Substitutions in a nanobody against Hfq

The target is the RNA-binding protein Hfq from Acidobacteriota, possibly a single domain of it. The nanobody's site is a patch of beta strands and their adjoining loops.

Target sequence: MEKQTAQNIQDAFLNSARRERHSVVIHLLQGSTLAGRIKSFDKFSVLLDVGGQDFLIFKHAISTISQERKKTETE

Starting nanobody sequence: QVQLVESGGGLVQAGGSLRLSCAASGKTSGILVMGWYRQAPGKQRELVAAIANSGRTGYGDFVKGRFTISRGNAKNTVYLQMNSLSVEDTAVYYCAAGRIDLDGPGGFAEKYMTYWGQGTQVTVSS

Modelled complex:
């Protein structure tokens, strides 16, 4: 049973981005890009709020997710 | 909250040129697309030109090579160079910015834009 001893870096990344309400940029394998805030996620999906519009994104279609670290931005 | 400030509109003779500018300010880090949309009286608003951070551009079919969208040195500014203007180009031109860059037909549709400017009038006289 590796779930007790394994750190899930994907979940840690997604939780950090959601908890901090930081804007993320999601690049899809087919080339499209979305910028928004993560509302929730599960094993297969990420729910992204893009300017008040919800996008359900299937993880197998995601290439990268980037998160701009919050510093002095208060926008 | 992103604010879009348009400039460069006005009255121009047919055959003439105008250059529209749009500057975005505020929380701009999530902007992936900026562009121009126009609405003439009694018509639906339509895409004129859009440019994505990726460099991908799109133009309305009516543009027919007459207009060029470009990005300023600061990534939050876009310009629309409009040449060979005709009376049919008379409209209110809106700057818009979006958080969605869809690679494919219709990816610059106005429904994917999040922020809108006040609009600037372009009037082409004969």
């Amino acid at each position: 049973m590796e779930k007790q001893t394994a750190q899930n870096i994907q979940d840690a990344f997604l939780n950090s981005a959601r908890r901090e309400r930081h804007s993320v940029v999601i690049h899809l394998l087919q080339g499209s890009t979305l910028a928004g805030r993560i509302k929730s996620f599960d094993k297969f999906s990420v729910l992204l709020d893009v300017g008040g519009q919800d996008f359900l994104i299937f993880k197998h279609a995601i290439s990268t997710i980037s998160q701009e670290r919050k510093k002095t931005e208060t926008e | 909250q992103v604010q879009l400030v348009e400039s460069g509109g006005g009255l121009v003779q047919a055959g003439g040129s105008l250059r529209l500018s749009c500057a975005a300010s505020g929380k701009t880090s999530g902007i992936l697309v900026m562009g121009w949309y126009r609405q003439a009286p009694g018509k639906q608003r339509e895409l004129v030109a859009a440019i994505a951070n990726s460099g991908r551009t799109g133009y309305g079919d009516f543009v027919k090579g007459r207009f060029t969208i470009s990005r300023g040195n600061a990534k939050n500014t876009v310009y629309l160079q409009m040449n060979s203007l005709s009376v049919e180009d008379t409209a209110v031109y809106y700057c818009a910015a979006g958080r969605i860059d869809l690679d494919g037909p219709g990816g610059f549709a106005e429904k994917y834009m999040t922020y809108w400017g006040q609009g600037t009038q372009v009037t082409v006289s004969s």

The site includes Hfq strand residues G31 to A35, V50 and F55, and loop residues S23, Q30, G51 and E68. The nanobody meets it through its CDR1 and CDR3 loops. Numbering runs sequentially along each chain, with no antibody scheme. All structures and changes in binding described here come from computation, and none has been measured. Each candidate is made from the best design so far, called the template, and compared with it. Substitutions are always in the nanobody, and target residues are marked as Hfq's.

What does D103L do, at a CDR3 aspartate whose backbone hydrogen-bonds to Hfq S32? The modelled interaction gets stronger, and this candidate becomes the template. Leucine keeps the bond and also rests against Hfq G31. Glycine leaves its backbone exposed, so a nonpolar side chain covering it probably explains the gain.

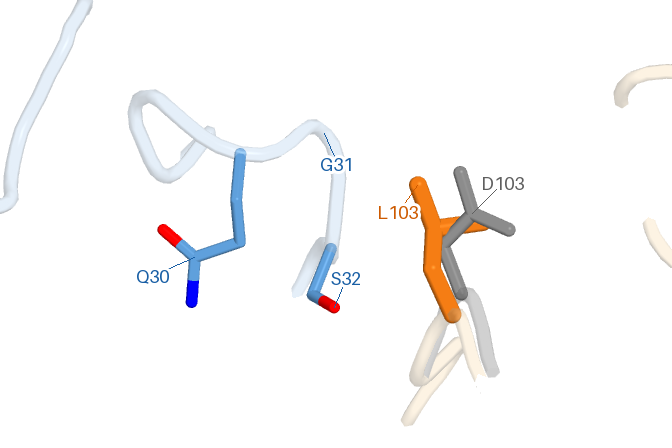
D103L beside Hfq Q30, G31 and S32, with the old side chain gray, the new one orange and target residues blue. The close-ups each come from a single predicted structure, whose polar contacts are dashed; a bond that most other predictions lack is treated as absent in the text.

CDR3 residue D101 pairs with Hfq T33, backbone to backbone. How does D101I fare? It is predicted to weaken binding and is dropped. Isoleucine preserves the hydrogen bond and adds packing against that threonine, so the contacts do not explain the loss. Aspartate may help the loop hold its shape.

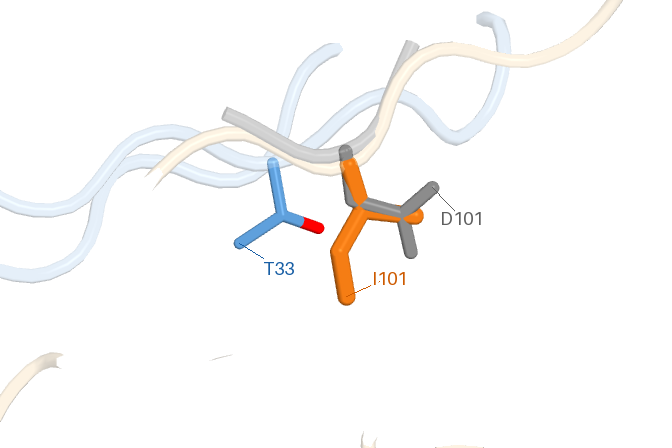
D101I next to Hfq T33.

What follows from L103W, where leucine covers Hfq G31 and bonds through its backbone to Hfq S32? The modelled interaction gets weaker, so leucine stays. Tryptophan retains the backbone bond, spreads over Hfq Q30, G31 and S32, and hydrogen-bonds to the glycine's backbone. Accommodating the large ring may cost more than these contacts return.

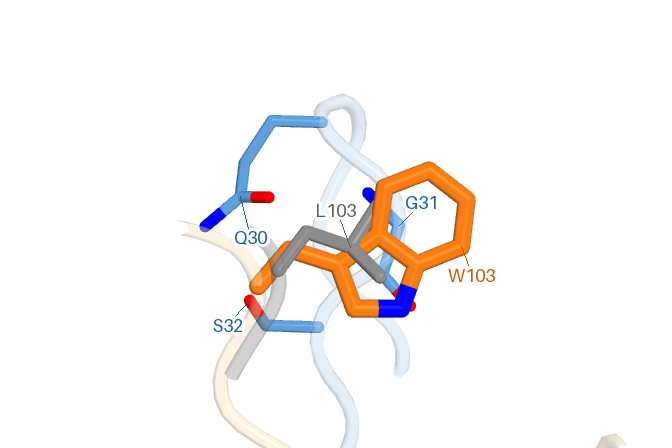
L103W with Hfq Q30, G31 and S32.

In CDR1, G30 only grazes Hfq A35. What is the effect of G30F? Predicted binding is about the same, and the template keeps glycine. The ring lies against Hfq S23, A35 and E68, a partly polar surface that probably offers little reward for being covered.

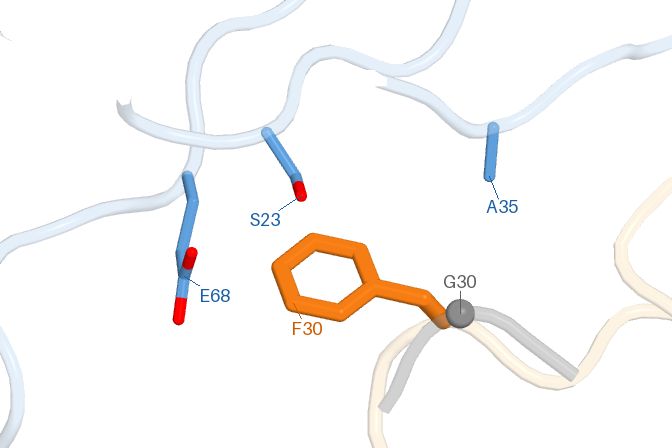
G30F with Hfq S23, A35 and E68.

CDR3 residue I100 nestles against Hfq L34, V50 and F55. What happens with I100F? The modelled interaction gets much weaker, and isoleucine is retained. The nanobody can no longer be placed reliably, so its new contacts are unknown. A rigid ring may fit this hydrophobic cluster less well than a compact aliphatic side chain.

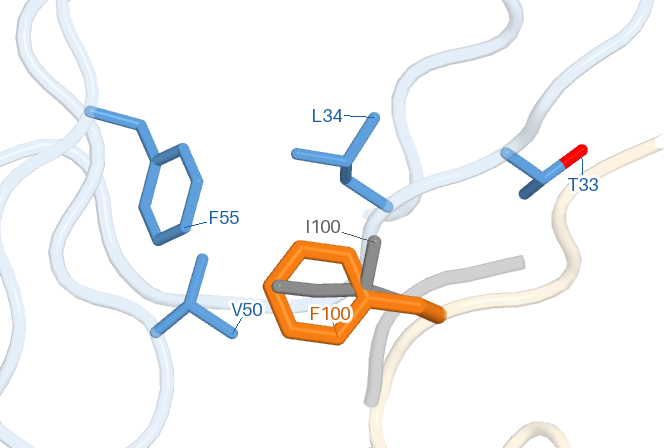
I100F among Hfq T33, L34, V50 and F55.

I100D/L102D/L103F changes that same isoleucine, a leucine that brushes Hfq S32, and the leucine on Hfq G31. How does it compare? It is predicted to weaken binding greatly and is set aside, with no dependable bound structure. Burying a charge among Hfq L34, V50 and F55 is a plausible cause, though the substitutions cannot be judged separately.

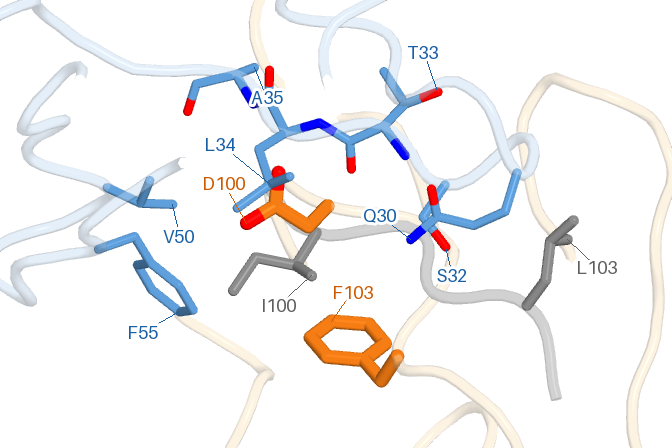
I100D and L103F laid onto the template's pose, with Hfq Q30, S32 to A35, V50 and F55.

What about D101Q, at the aspartate paired with the backbone of Hfq T33? The modelled interaction gets weaker, leaving the template as it is. The pairing survives, while nanobody K27 now sits near Hfq R37. Repulsion between these positive charges may contribute, as may the loss of aspartate's short, charged side chain.

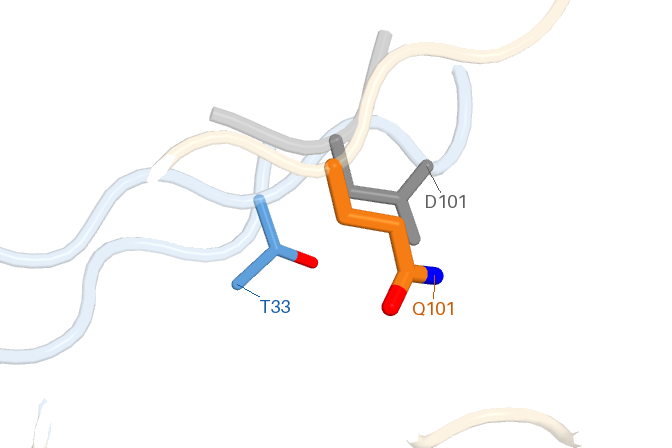
D101Q beside Hfq T33.

D101Y/L102I/L103D alters the stretch running along Hfq T33, S32 and G31. What is the result? Predicted binding is far weaker, and the candidate is discarded. No trustworthy arrangement of the complex emerges. It removes D101 and reverses the favorable D103L, either of which could contribute.

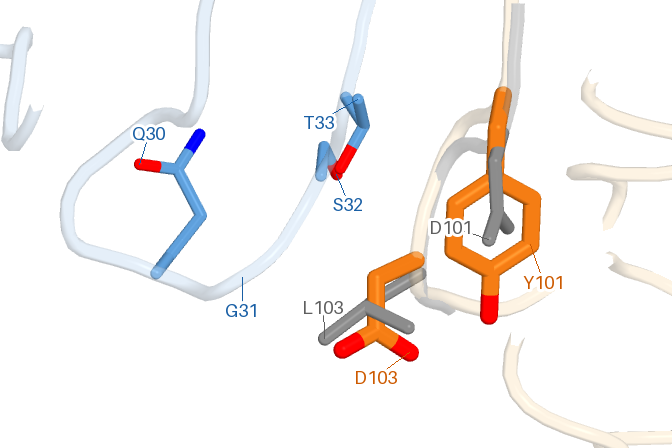
L103D and D101Y laid onto the template's pose, with Hfq Q30 to T33.

Nanobody G26 has no lasting contact, R99 bonds to the backbone of Hfq A35 and leans on Hfq A35 and V50, and L103 covers Hfq G31. What does G26Y/R99L/L103I do? It is predicted to strengthen binding, and all three substitutions enter the template. Y26 makes no steady contact either. L99 keeps the backbone pairing and the contact with Hfq V50, while I103 extends its packing to Hfq S32. A better aliphatic fit in CDR3 is plausible, but no single substitution can take the credit.

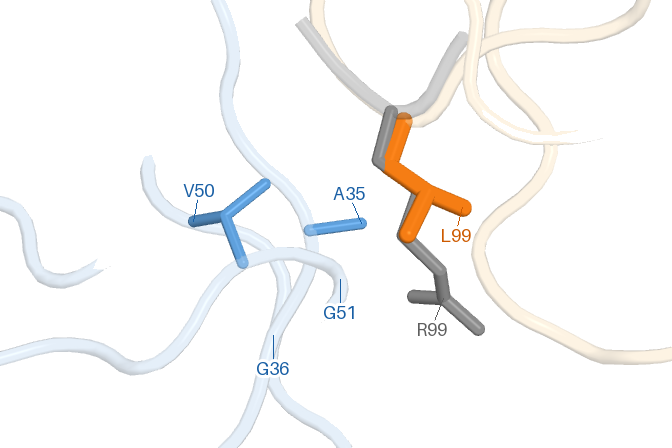
R99L with Hfq A35, G36, V50 and G51.

How does I100F fare in this template, where isoleucine still sits against Hfq L34, V50 and F55? Again the modelled interaction gets much weaker, and I100 stays. This time the ring can be placed, and it meets the same residues. Reaching the cluster is apparently not enough without the shape to fit it.

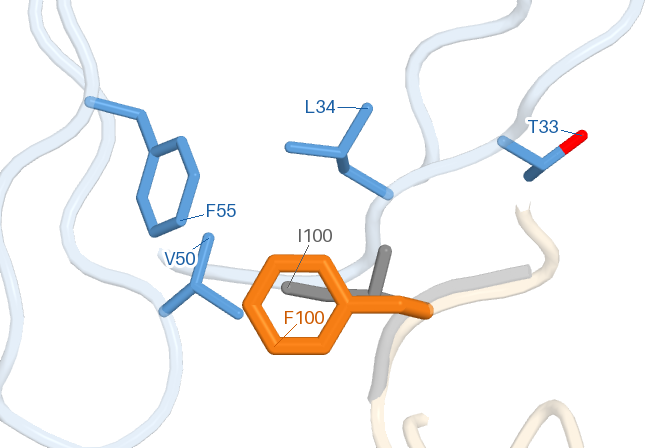
I100F with Hfq T33, L34, V50 and F55.

L99F/D101T/I103D replaces the residues paired with Hfq A35 and T33, along with the one covering Hfq G31 and S32. What comes of it? A large loss of binding is predicted, so none is kept. The binding position becomes uncertain, leaving no contacts to interpret. Added bulk at 99, the missing aspartate at 101 and a charge at 103 are all possible causes.

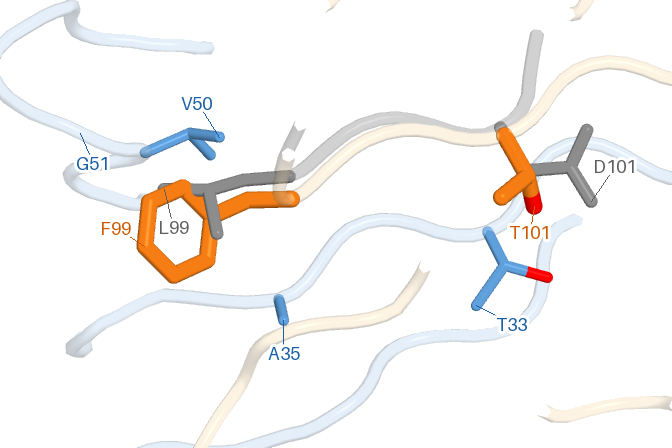
L99F and D101T with Hfq T33, A35, V50 and G51.

CDR3 residue L102 makes only glancing contact with Hfq S32. What does L102F change? The modelled interaction gets stronger, and F102 joins the template. The ring merely skims Hfq Q30 and S32, so direct contacts hardly account for the gain. It might steady the loop in its bound shape.

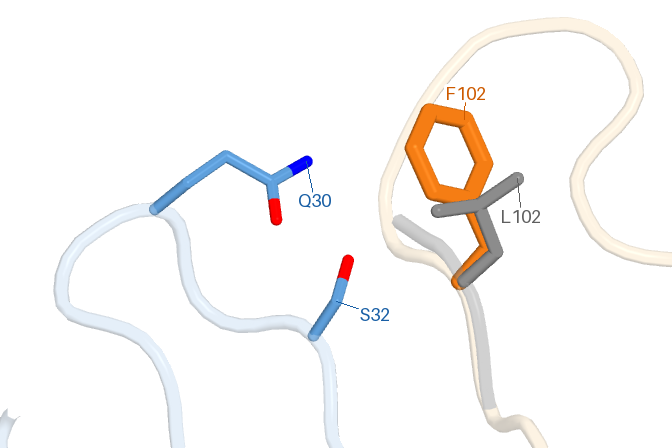
L102F near Hfq Q30 and S32.

What happens with L99W, where leucine pairs with Hfq A35 and touches Hfq V50? It is predicted to weaken binding sharply and is not kept. Tryptophan maintains both contacts and adds packing on the alanine. Its bulk may strain the fit of the neighboring backbone.

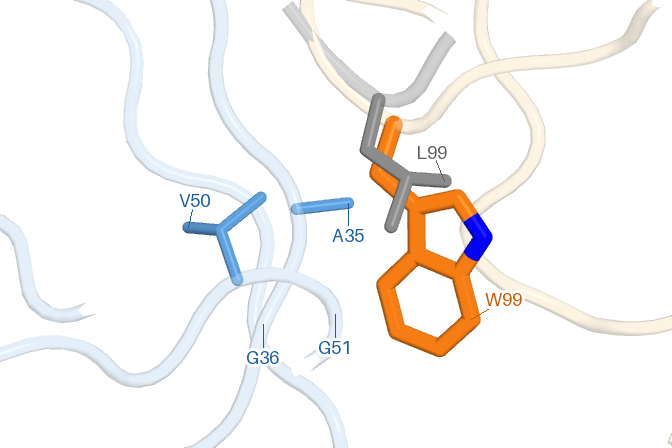
L99W with Hfq A35, G36, V50 and G51.

Nanobody K27 has no steady partner, F102 skims Hfq Q30 and S32, and I103 covers Hfq G31 and S32 with backbone bonds to Hfq Q30 and S32. How does K27R/F102L/I103L compare? The modelled interaction gets weaker, and the template stands. R27 gains a salt bridge with Hfq E73 and rests on Hfq K71, but L103 loses the bond to Hfq Q30 and the packing on Hfq S32. Those losses, with the reversal of L102F, probably outweigh any benefit from the salt bridge.

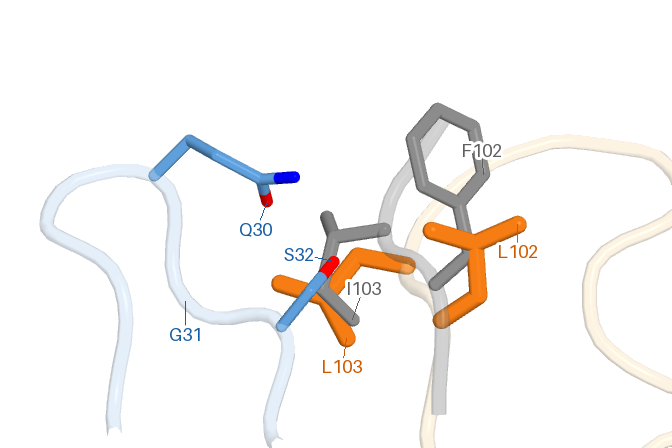
I103L and F102L with Hfq Q30, G31 and S32.

What does K27Y do alone, at this CDR1 lysine with no regular contact? Predicted binding is essentially unchanged, and lysine remains. Tyrosine finds no stable partner either, which suggests that the position contributes little here.

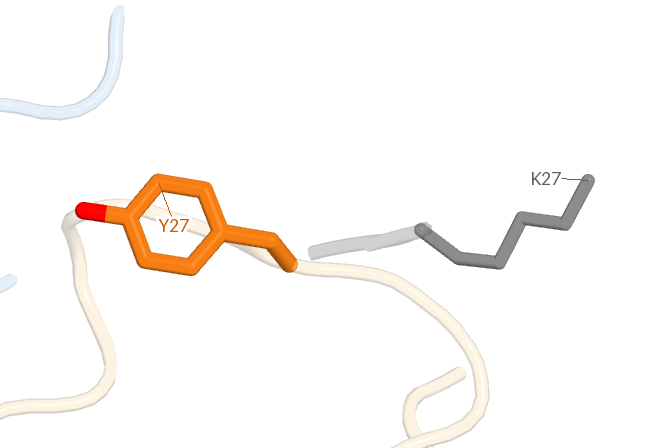
K27Y with the template laid onto the new pose and no Hfq residue close enough to draw.

L99I exchanges the leucine at Hfq A35 and V50 for its isomer. What is the outcome? The modelled interaction gets much weaker, so L99 is retained. The backbone pairing and the contact with Hfq V50 both persist and offer no explanation. Isoleucine branches closer to the backbone, which may be awkward at a position that seems sensitive to shape.

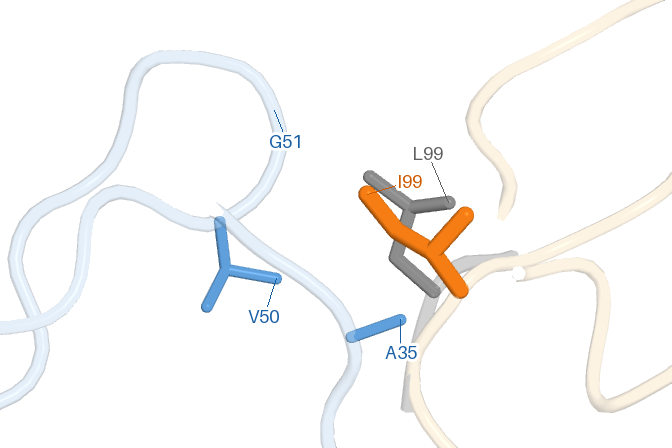
L99I with Hfq A35, V50 and G51.

In CDR1, S29 hydrogen-bonds to Hfq E68. What follows from S29G? The modelled interaction holds about level, and the template keeps serine. Glycine loses the bond and only brushes Hfq S23 and E68. The bond is probably worth little because water can satisfy the same groups.

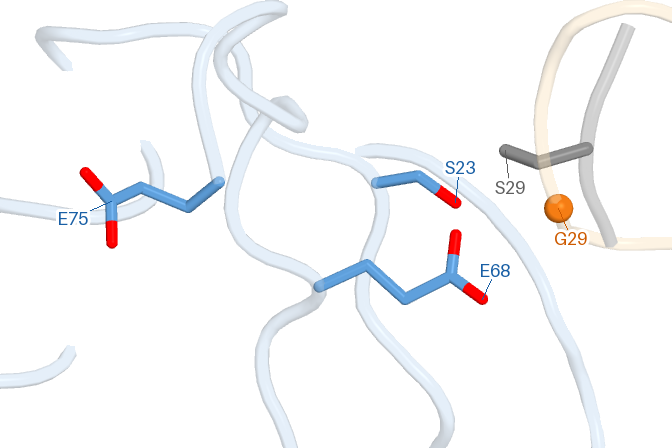
S29G with Hfq S23, E68 and E75.

S29T/L32Y/D101T changes that serine, the CDR1 leucine lying across Hfq T33, L34 and A35, and the aspartate paired with Hfq T33. How does it fare? It is predicted to weaken binding severely and is dropped. With no reliable model of the complex, the cause stays open. Tyrosine could crowd the strand, and losing D101 is unfavorable in other candidates.

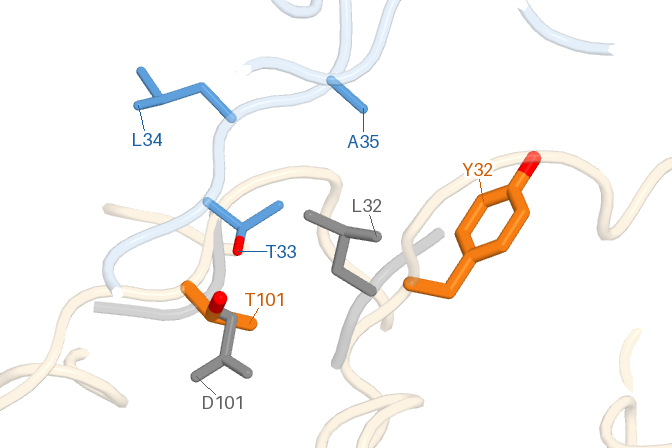
L32Y and D101T with Hfq T33, L34 and A35.

What does D101Y do by itself, at the backbone partner of Hfq T33? The modelled interaction gets far weaker, and aspartate stays. The pairing holds, but nanobody I103 loses its bond to Hfq Q30 and its packing on Hfq S32. This effect two residues away supports the idea that D101 helps organize the loop.

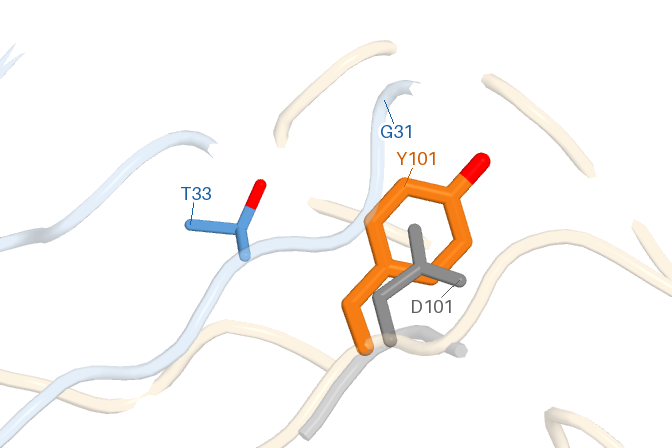
D101Y with Hfq G31 and T33.

The best design overall carries G26Y/R99L/L102F/D103I relative to the start. It is predicted to bind far more strongly than the starting nanobody, and its interface is modelled with moderate confidence.

Final sequence: QVQLVESGGGLVQAGGSLRLSCAASYKTSGILVMGWYRQAPGKQRELVAAIANSGRTGYGDFVKGRFTISRGNAKNTVYLQMNSLSVEDTAVYYCAAGLIDFIGPGGFAEKYMTYWGQGTQVTVSS

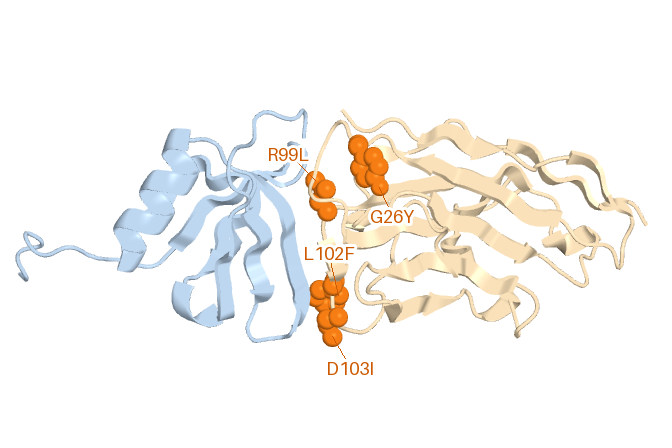
The whole final complex, with Hfq pale blue, the nanobody pale orange and side chains that differ from the start as orange spheres.

The predictions favor a binder that lays CDR3 along the Hfq strand, with backbone bonds from position 99 to Hfq A35, from 101 to Hfq T33, and from 103 to Hfq Q30 and S32. Medium-sized aliphatic side chains supply the main packing: L99 on Hfq V50, I100 against Hfq L34, V50 and F55, and isoleucine or leucine at 103 over Hfq G31. Nanobody L32 lies across Hfq T33 to A35, and nanobody T114 meets Hfq G51. Aspartate is preferred at 101 and phenylalanine at 102, perhaps for their effect on loop shape.

The predictions disfavor tryptophan or isoleucine at 99, phenylalanine at 100, every tested replacement of D101, and aspartate or tryptophan at 103. The single substitutions at nanobody positions 27, 29 and 30 make little difference. Extra contacts alone are a poor guide on this surface, where stronger predicted binding seems to depend on side chains that fit closely around the paired backbones.